# Mutating a nanobody against a Paracoccaceae host attachment protein

The surface this nanobody covers is largely helical, with a stretch of strand and a loop alongside, and it mixes hydrophobic side chains with acidic and basic ones. It belongs to a host attachment protein from Paracoccaceae, of which the sequence below may be one domain. All structures and binding effects described here are predictions, and none has been measured.

Target sequence: MVREGMKTRRNMILVAAERDLRLLVADGSDEPIKELRHVRAADLDRAASDGLRLGRFPKLIADFVESEWRKGGYDRLTLVAGAQMLRDMRQELPDRLRDRIAAVLDREMIDRPLRDIAGQLRAVHAI

Starting nanobody: DVQLQASGGGSVQAGGSLRLSCVASQNTISDFILGWYRQVPGSQRERVALILFSRLYYAGSVEGRFTISRDNAKNSIYLQMNNLKPEDSAVYYCRAYYNGAYWGQGTQVTVSS

Predicted complex (target, then binder):
């Protein structure tokens, strides 16, 4: 939790699968990563089945990231997803956020516990 | 299970304003898909406004006049309706998509010409 007198760096970590999104954060505290939000495919399916046109999932992710980034406190972005989803997310992100991608992990980790995700991110020096 | 309680309907003259409120029973209402729908008798419910994550969506017929908002501390969503028209008369429902889809009770809005 506490870093003595130092500004906390906050890493926005997106773990995505075809229809699921987990928003995680690393802020240098004793807890290596925290999960802030999990959007499940079932909820999106229900919204879409009511005639709502949400657009493509990578676009929804990009809109979400932009809005969450605007809340402030983040200085880098880390993406965790399979190869196609990584390509789609990079295509949909605005240039200024795409420029903040500091790490990419090409792995399907949507169902993994936070400890496993943190371990993989540490192994590639993303956190 | 999310239970939703809508309120704020009433009668108003055209050009007037109303604010609808919807309170969720759960203290853990989050940035899920939350919205307002409306229904005229004999028609299907139509989506009026929606919050998806931090994005807001509006039906074309209400854009610029209606504003959806959320207050997470009060577990509430709101629909501010300005410059009301007779065709806005309907029963208004709030809806949440959170591990299931949930409807609130309806609240009647009646706009006189």
């Amino acid at each position: 939790m506490v870093r003595e007198g130092m500004k906390t760096r906050r890493n926005m970590i997106l773990v995505a699968a075809e229809r699921d999104l987990r928003l995680l954060v690393a802020d240098g505290s004793d807890e290596p990563i925290k999960e802030l939000r999990h959007v499940r495919a079932a909820d999106l399916d229900r919204a879409a089945s009511d005639g709502l046109r949400l657009g493509r999932f990578p676009k929804l992710i990009a809109d979400f990231v932009e809005s969450e980034w605007r809340k402030g406190g983040y200085d880098r972005l880390t993406l965790v997803a399979g190869a196609q989803m990584l390509r789609d997310m990079r295509q949909e992100l605005p240039d200024r956020l795409r420029d903040r991608i500091a790490a990419v992990l090409d792995r399907e980790m949507i169902d993994r516990p936070l400890r496993d995700i943190a371990g993989q991110l540490r192994a590639v020096h993303a956190i | 299970d999310v239970q939703l309680q809508a309120s704020g309907g009433g009668s108003v003259q055209a050009g007037g304003s109303l604010r609808l409120s919807c309170v969720a029973s759960q203290n853990t209402i989050s940035d899920f898909i939350l919205g307002w729908y409306r229904q005229v008798p004999g028609s299907q419910r139509e989506r009026v406004a929606l919050i998806l994550f931090s994005r807001l969506y509006y039906a074309g017929s209400v854009e610029g006049r209606f504003t959806i908002s959320r207050d997470n501390a009060k577990n509430s969503i709101y629909l501010q309706m300005n410059n009301l028209k007779p065709e806005d008369s309907a029963v208004y429902y709030c809806r949440a998509y959170y591990n299931g889809a949930y409807w609130g009770q309806g609240t009647q809005v009646t706009v006189s010409s």

Residues are numbered sequentially along each chain, not by an antibody scheme. In the starting model, the binder's CDR2 loop lies against target Leu60, Asp63 and Phe64, CDR3 makes polar contacts with target Asp43 and Asp50, and Ile33 of CDR1 rests on target Ala47. Each trial mutates the working design, meaning the best so far, and is judged against it.

Trial 1. The variant with arginine 55 to tyrosine and glycine 100 to glutamate is predicted to bind the target worse. Originally, binder Arg55 lies against target Asp63, and the Gly100 backbone hydrogen-bonds to target Asp43. The variant cannot be placed reliably, so its contacts are unknown. Making the binder more negative near these aspartates may be unfavorable, but neither mutation is tested alone. Both are dropped.

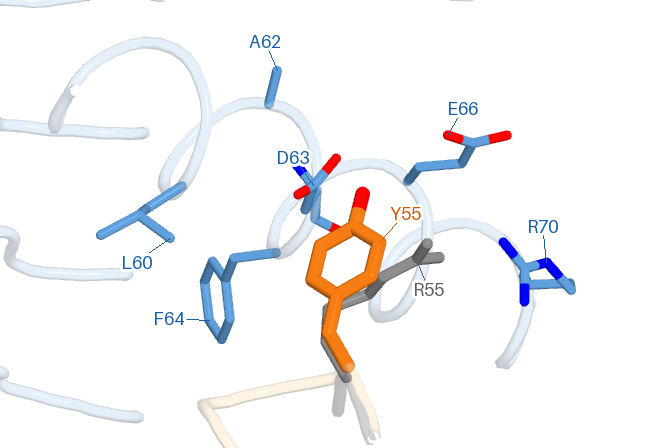
Arginine 55 to tyrosine, laid onto the earlier pose near target Asp63 and Phe64, with the old side chain gray, the new one orange and target residues blue. The close-ups each come from a single predicted structure, whose polar contacts are dashed; the text follows the consensus of the predictions, so the two can differ.

Trial 2. The predicted effect of asparagine 99 to methionine on binding, judged against the working design, is neutral. The hydrogen bond to target Asp43 survives, as it comes from the backbone. Methionine adds contact with target Arg40 without evident benefit, so Asn99 stays.

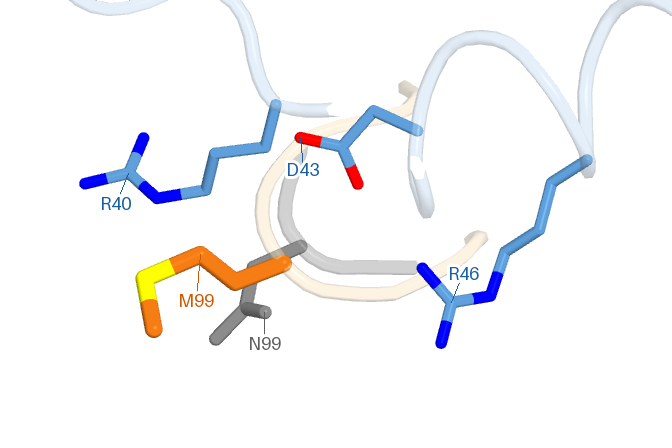
Asparagine 99 to methionine, beside target Arg40, Asp43 and Arg46.

Trial 3. Phenylalanine 53 to tryptophan is expected to be neutral for binding. Phenylalanine sits against target Val39 and Phe64, and the larger ring also reaches target Leu21 and Leu60. This hydrophobic patch seems to accept either aromatic residue without rewarding the extra size. The working design keeps Phe53.

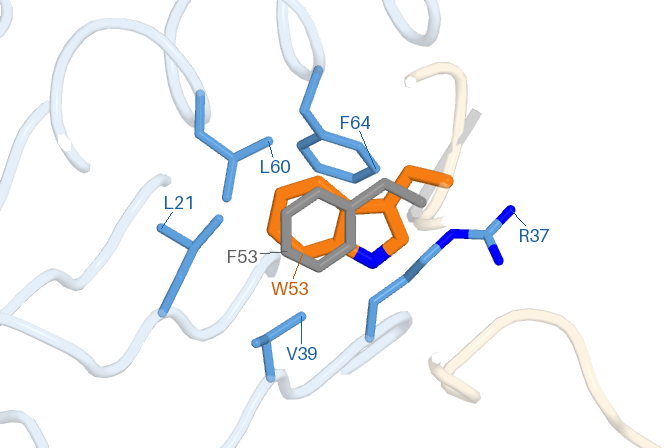
Phenylalanine 53 to tryptophan, among target Leu21, Val39, Leu60 and Phe64.

Trial 4. The serine 54 to arginine variant is predicted to bind worse. Serine only grazes target Ser67, and the variant yields no dependable model of the complex. A long, positive side chain might be crowded here or repelled by target Lys71, though no contacts confirm this. Ser54 is retained.

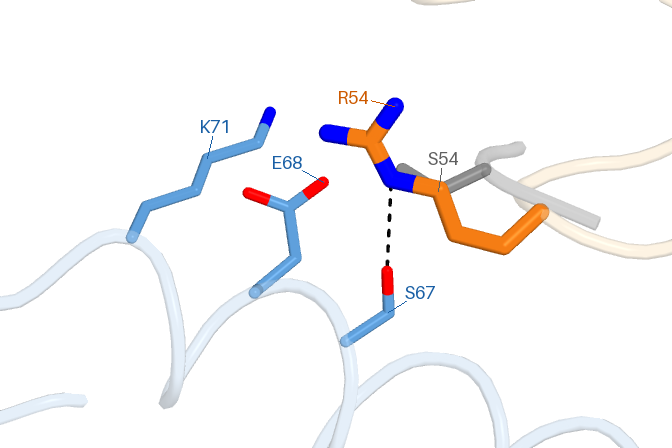
Serine 54 to arginine, near target Ser67, Glu68 and Lys71.

Trial 5. The computed effect of serine 30 to aspartate, tyrosine 57 to asparagine and tyrosine 98 to leucine is a large improvement in binding. Where binder Tyr57 merely skimmed target Leu54 and Leu60, Asn57 fits against target Gly51 and Leu52 and hydrogen-bonds to the Gly51 backbone. A short amide suits such an exposed loop. Position 30 trades a faint contact with target Arg37 for one with Lys71, and position 98 remains marginal beside target Asp43. The binder also shifts: its Asp31 meets target Phe64, its Leu50 meets target Asp50, and its Phe53 leaves target Val39 and gains Asp63. No mutation can be credited separately, and all three enter the working design.

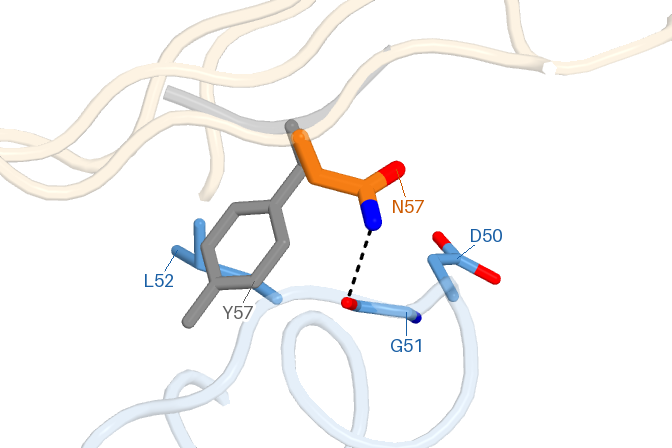
Tyrosine 57 to asparagine, with the old binder laid onto the new pose beside target Asp50, Gly51 and Leu52.

Trial 6. Phenylalanine 53 to glutamine with arginine 95 to tryptophan is expected to be detrimental to binding. Binder Phe53 now covers target Leu60, Asp63, Phe64 and Ser67, whereas glutamine keeps Phe64 and hydrogen-bonds to Ser67. In a different pose, binder Trp95 lies on target Leu44, giving up arginine's salt bridge to target Asp50. These losses may outweigh relief from the like charge of target Arg46. Neither mutation is kept.

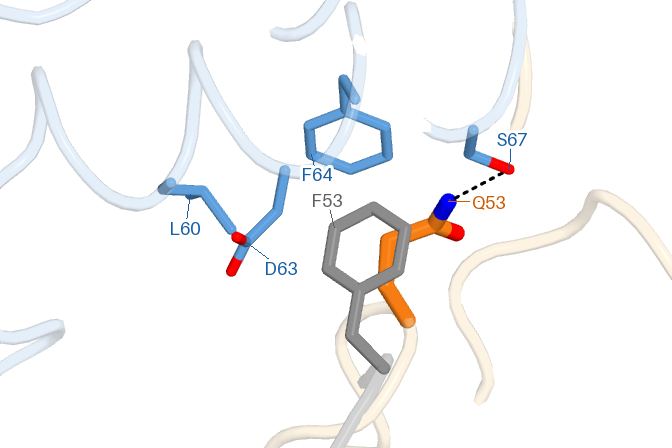
Phenylalanine 53 to glutamine, beside target Leu60, Asp63, Phe64 and Ser67.

Trial 7. The variant with phenylalanine 53 to serine, tyrosine 97 to proline and glycine 100 to aspartate is predicted to bind far worse. Binder Ser53 hardly reaches target Asp63. Pro97 loses tyrosine's hydrogen bond to target Asp50 and most of its contact with Arg46 and Ala47, while Asp100 loses the backbone bond to target Asp43. The pose shifts, bringing binder Phe32 onto target Leu60, Asp63 and Phe64, apparently without making up for the losses. All three mutations are discarded.

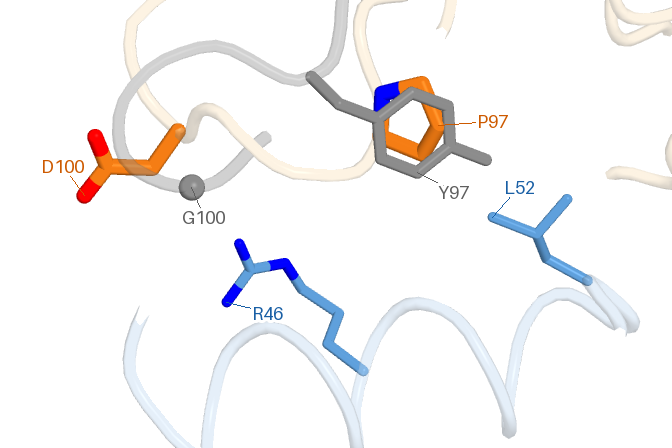
Tyrosine 97 to proline and glycine 100 to aspartate, with the old binder laid onto the new pose near target Arg46 and Leu52.

Trial 8. The modelled effect of aspartate 31 to histidine, phenylalanine 53 to aspartate and asparagine 57 to lysine is a large reduction in binding. Binder Asp31 had a salt bridge with target Arg37 and Asn57 held the target's Gly51 loop, but neither replacement makes a lasting contact. Binder Asp53 pairs with target Arg70, yet sits close to the like-charged Asp63. As the pose shifts, binder Ile33 leaves target Ala47, and binder Tyr37 and Leu50 leave target Asp50. The damage cannot be pinned on one mutation, and none is kept.

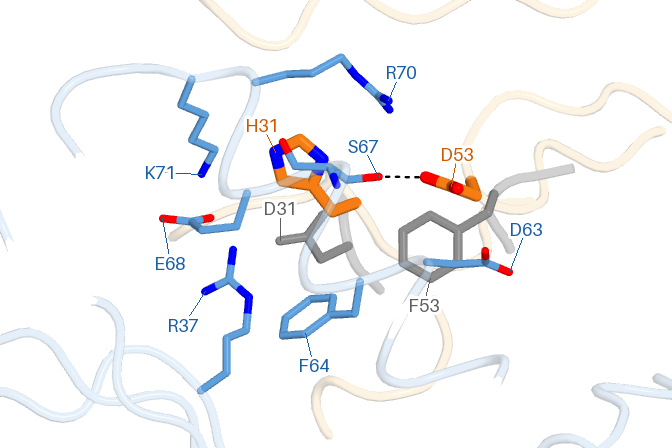
Aspartate 31 to histidine and phenylalanine 53 to aspartate, near target Arg37, Asp63, Phe64 and Arg70.

Trial 9. Phenylalanine 53 to serine, on its own, is expected to be strongly detrimental to binding. The ring's spread over target Leu60, Asp63, Phe64 and Ser67 shrinks to a glancing contact with Asp63, and a new salt bridge from binder Asp30 to target Arg37 does not compensate. Since tryptophan was tolerated earlier, the position probably needs a broad hydrophobic face. Phe53 stays.

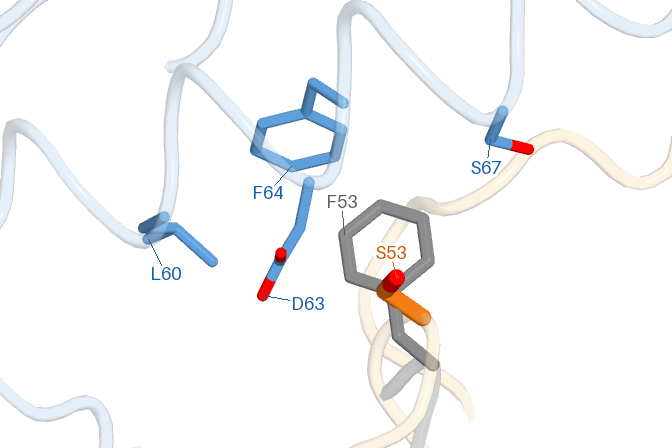
Phenylalanine 53 to serine, beside target Leu60, Asp63, Phe64 and Ser67.

Trial 10. The threonine 28 to aspartate variant is predicted to bind better. Threonine only brushes target Arg37 and Lys71, while aspartate forms a salt bridge with Lys71. With no other mutation involved, this charge pairing is the likely source of the gain. Asp28 joins the working design.

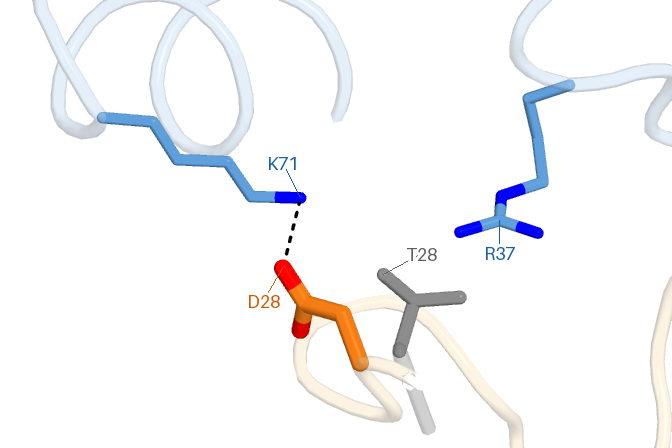
Threonine 28 to aspartate, near target Arg37 and Lys71.

Trial 11. The predicted effect of leucine 52 to phenylalanine with asparagine 57 to tyrosine is a large reduction in binding. Binder Leu52 rested on target Phe64, but phenylalanine lies instead among target Leu44, Ala47, Leu52 and Leu54. The restored Tyr57 touches target Leu52 without bonding to the Gly51 backbone. The pose shifts, and despite some new contacts, binder Asp28 loses target Lys71 and binder Asp31 loses target Phe64. Either larger ring could be displacing the binder, and neither is kept.

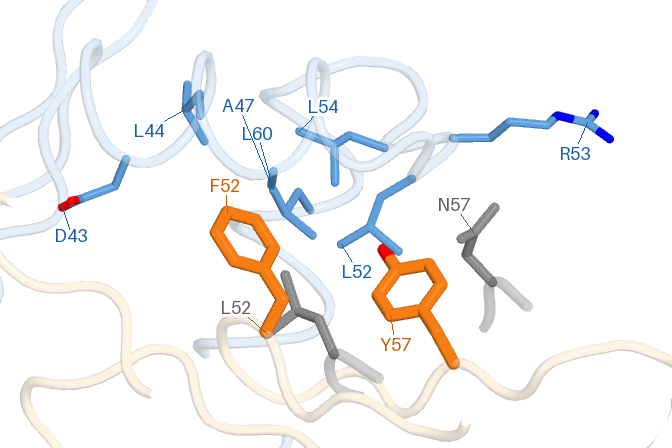
Leucine 52 to phenylalanine and asparagine 57 to tyrosine, near target Leu44, Ala47, Leu52 and Leu54.

Trial 12. Phenylalanine 53 to proline is expected to be highly detrimental to binding. No trustworthy placement of the variant emerges. Proline removes the aromatic ring that lay on the target helix around Phe64 and restricts the CDR2 backbone, and either change could contribute. The working design is unchanged.

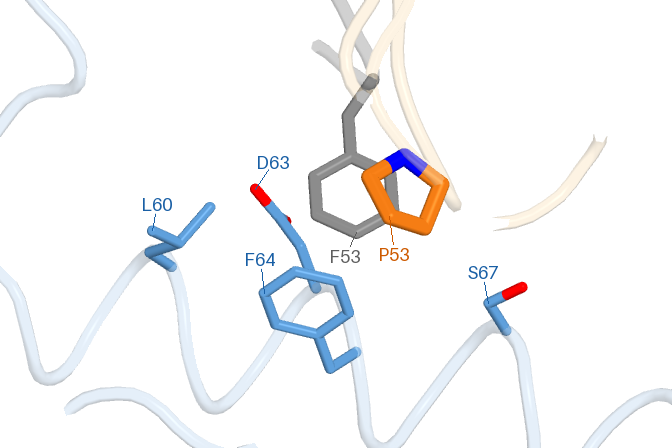
Phenylalanine 53 to proline, near target Leu60, Asp63, Phe64 and Ser67.

Trial 13. The aspartate 31 to tyrosine variant is predicted to bind far worse. Tyrosine keeps contact with target Arg37 and Phe64, reaches Leu23 and hydrogen-bonds to Glu68, but forfeits the Arg37 salt bridge. Although other contacts appear, binder Leu52 loses target Phe64, and binder Phe53 loses target Asp63 and Ser67. The bulky ring may be gaining its place at the expense of CDR2, and it is not adopted.

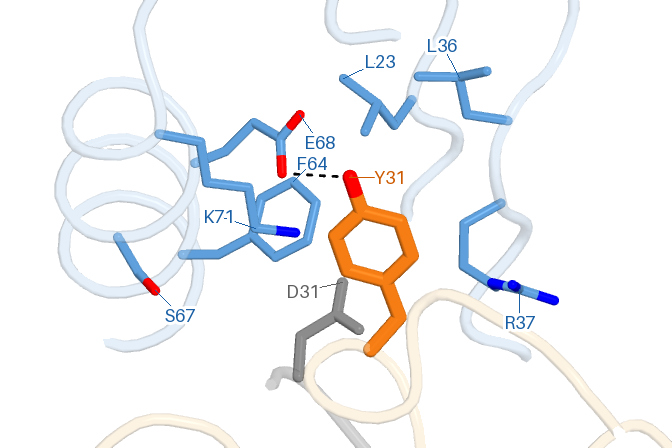
Aspartate 31 to tyrosine, among target Leu23, Arg37, Phe64 and Glu68.

Trial 14. The computed effect of aspartate 28 to leucine with asparagine 99 to glutamine is a large reduction in binding. Leucine cannot pair with target Lys71 and finds no stable partner, while position 99 makes only light contacts around target Asp43 before and after. The binder shifts, and its Asp31 loses target Arg37 and Phe64. Loosening of CDR1 is a plausible cause, though glutamine may contribute. Both mutations are dropped.

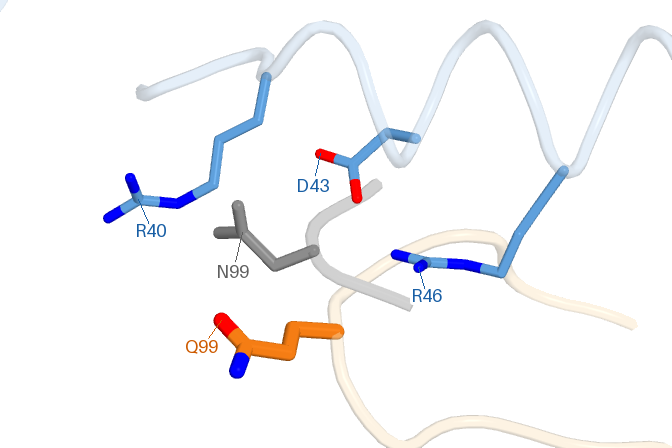
Asparagine 99 to glutamine, with the old binder laid onto the new pose near target Arg40, Asp43 and Arg46.

Trial 15. Isoleucine 33 to leucine is expected to be strongly detrimental to binding. Both side chains rest on target Ala47, so the local contact does not explain the result. Elsewhere, alongside some hydrophobic gains, binder Asp28, Asp31 and Arg47 lose contacts with target Lys71, Arg37 and Asp50, respectively. Isoleucine's branching may help shape CDR1, and Ile33 remains.

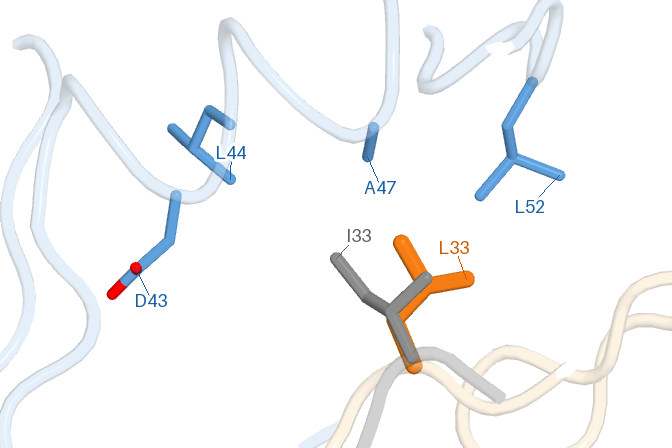
Isoleucine 33 to leucine, beside target Asp43, Leu44, Ala47 and Leu52.

Trial 16. The variant with aspartate 31 to leucine and phenylalanine 32 to tyrosine is predicted to bind better. Binder Leu31 stays against target Arg37 and Phe64, adds Leu23, and exchanges the Arg37 salt bridge for a backbone hydrogen bond. Tyr32 lies on target Arg37 as phenylalanine did. Binder Asp30 gains bonds to target Ser67 and Lys71, and binder Tyr97 a backbone bond to Arg37, although Phe53 loses target Leu60. Leucine may fit this hydrophobic spot with less disruption than tyrosine did, but the two mutations are not separated. Both enter the working design.

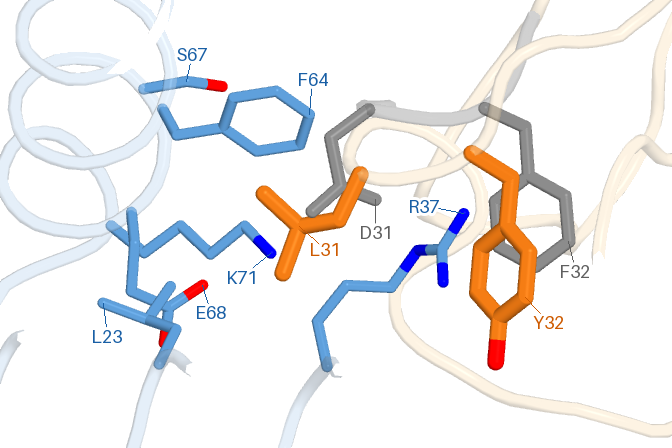
Aspartate 31 to leucine and phenylalanine 32 to tyrosine, near target Leu23, Arg37 and Phe64.

Trial 17. The modelled effect of leucine 31 to phenylalanine with arginine 55 to tryptophan is a reduction in binding. Binder Phe31 loses target Leu23 and the backbone bond to Arg37. Trp55 spreads over target Leu52, Leu54 through Phe57, and Leu60, but gives up arginine's salt bridge to target Asp63 and its hydrogen bond to the Leu54 backbone. Binder Asp30 also loses target Lys71. The wider contact apparently does not repay these polar losses, and neither mutation is kept.

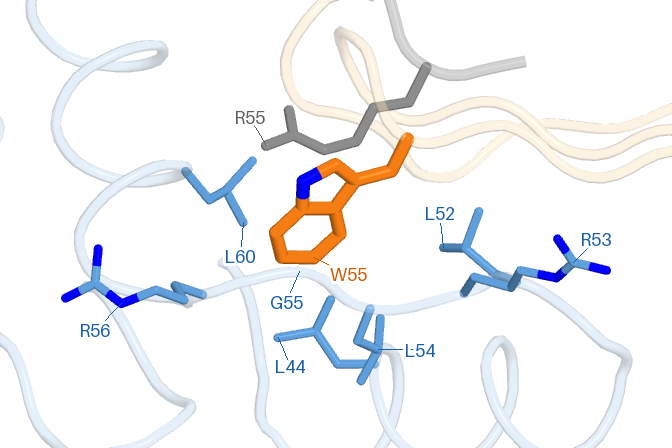
Arginine 55 to tryptophan, beside target Leu52, Leu54, Gly55, Arg56 and Leu60.

Trial 18. Leucine 98 to asparagine is expected to be neutral for binding. Leucine lightly touches target Arg37 and Asp43, and asparagine hydrogen-bonds to Arg37. Such a bond may simply replace one with water, bringing little net gain. Leu98 stays.

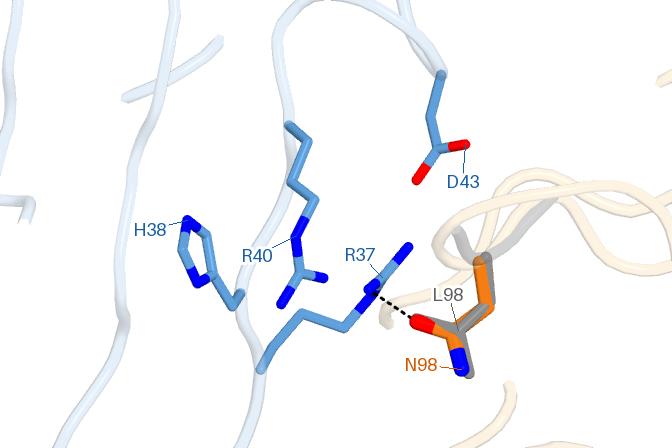
Leucine 98 to asparagine, near target Arg37, His38, Arg40 and Asp43.

The best design overall is the one from trial 16, predicted to bind far better than the start and with a confidently modelled interface. It carries threonine 28 to aspartate, serine 30 to aspartate, aspartate 31 to leucine, phenylalanine 32 to tyrosine, tyrosine 57 to asparagine and tyrosine 98 to leucine.

Final nanobody: DVQLQASGGGSVQAGGSLRLSCVASQNDIDLYILGWYRQVPGSQRERVALILFSRLNYAGSVEGRFTISRDNAKNSIYLQMNNLKPEDSAVYYCRAYLNGAYWGQGTQVTVSS

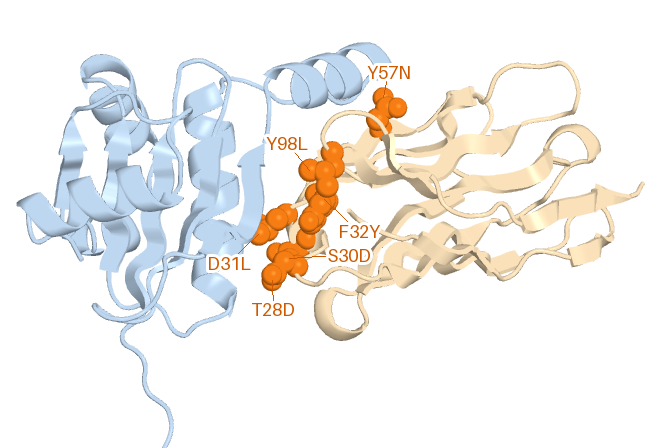
The whole final complex, with the target pale blue, the binder pale orange and side chains that differ from the start as orange spheres.

Against this target, the predictions favor hydrophobic contact around its Phe64, surrounded by matched polar groups. The binder supplies that center through an aromatic ring at 53 and leucines at 31 and 52. Nearby, aspartates at 28 and 30 pair with target Lys71, Tyr32 lies on target Arg37, and Arg55 bridges to target Asp63. A small amide at 57 suits the backbone of target Gly51. Binder Tyr37, Arg47, Arg95 and Tyr97 gather around target Asp50, while the backbone at 99 and 100 holds target Asp43. Positions 98 and 99 each tolerate the substitution tried there alone.

The predictions argue against serine or proline at 53, tyrosine at 31, and even leucine in place of Ile33. Less certainly, because the mutations came in combinations, they disfavor aromatic rings at 52, 55 and 57 and the removal of Arg95, Tyr97 or Gly100. A larger side chain that touches more of the target earns no predicted advantage for that alone, so check what the rest of the interface gives up to accommodate it.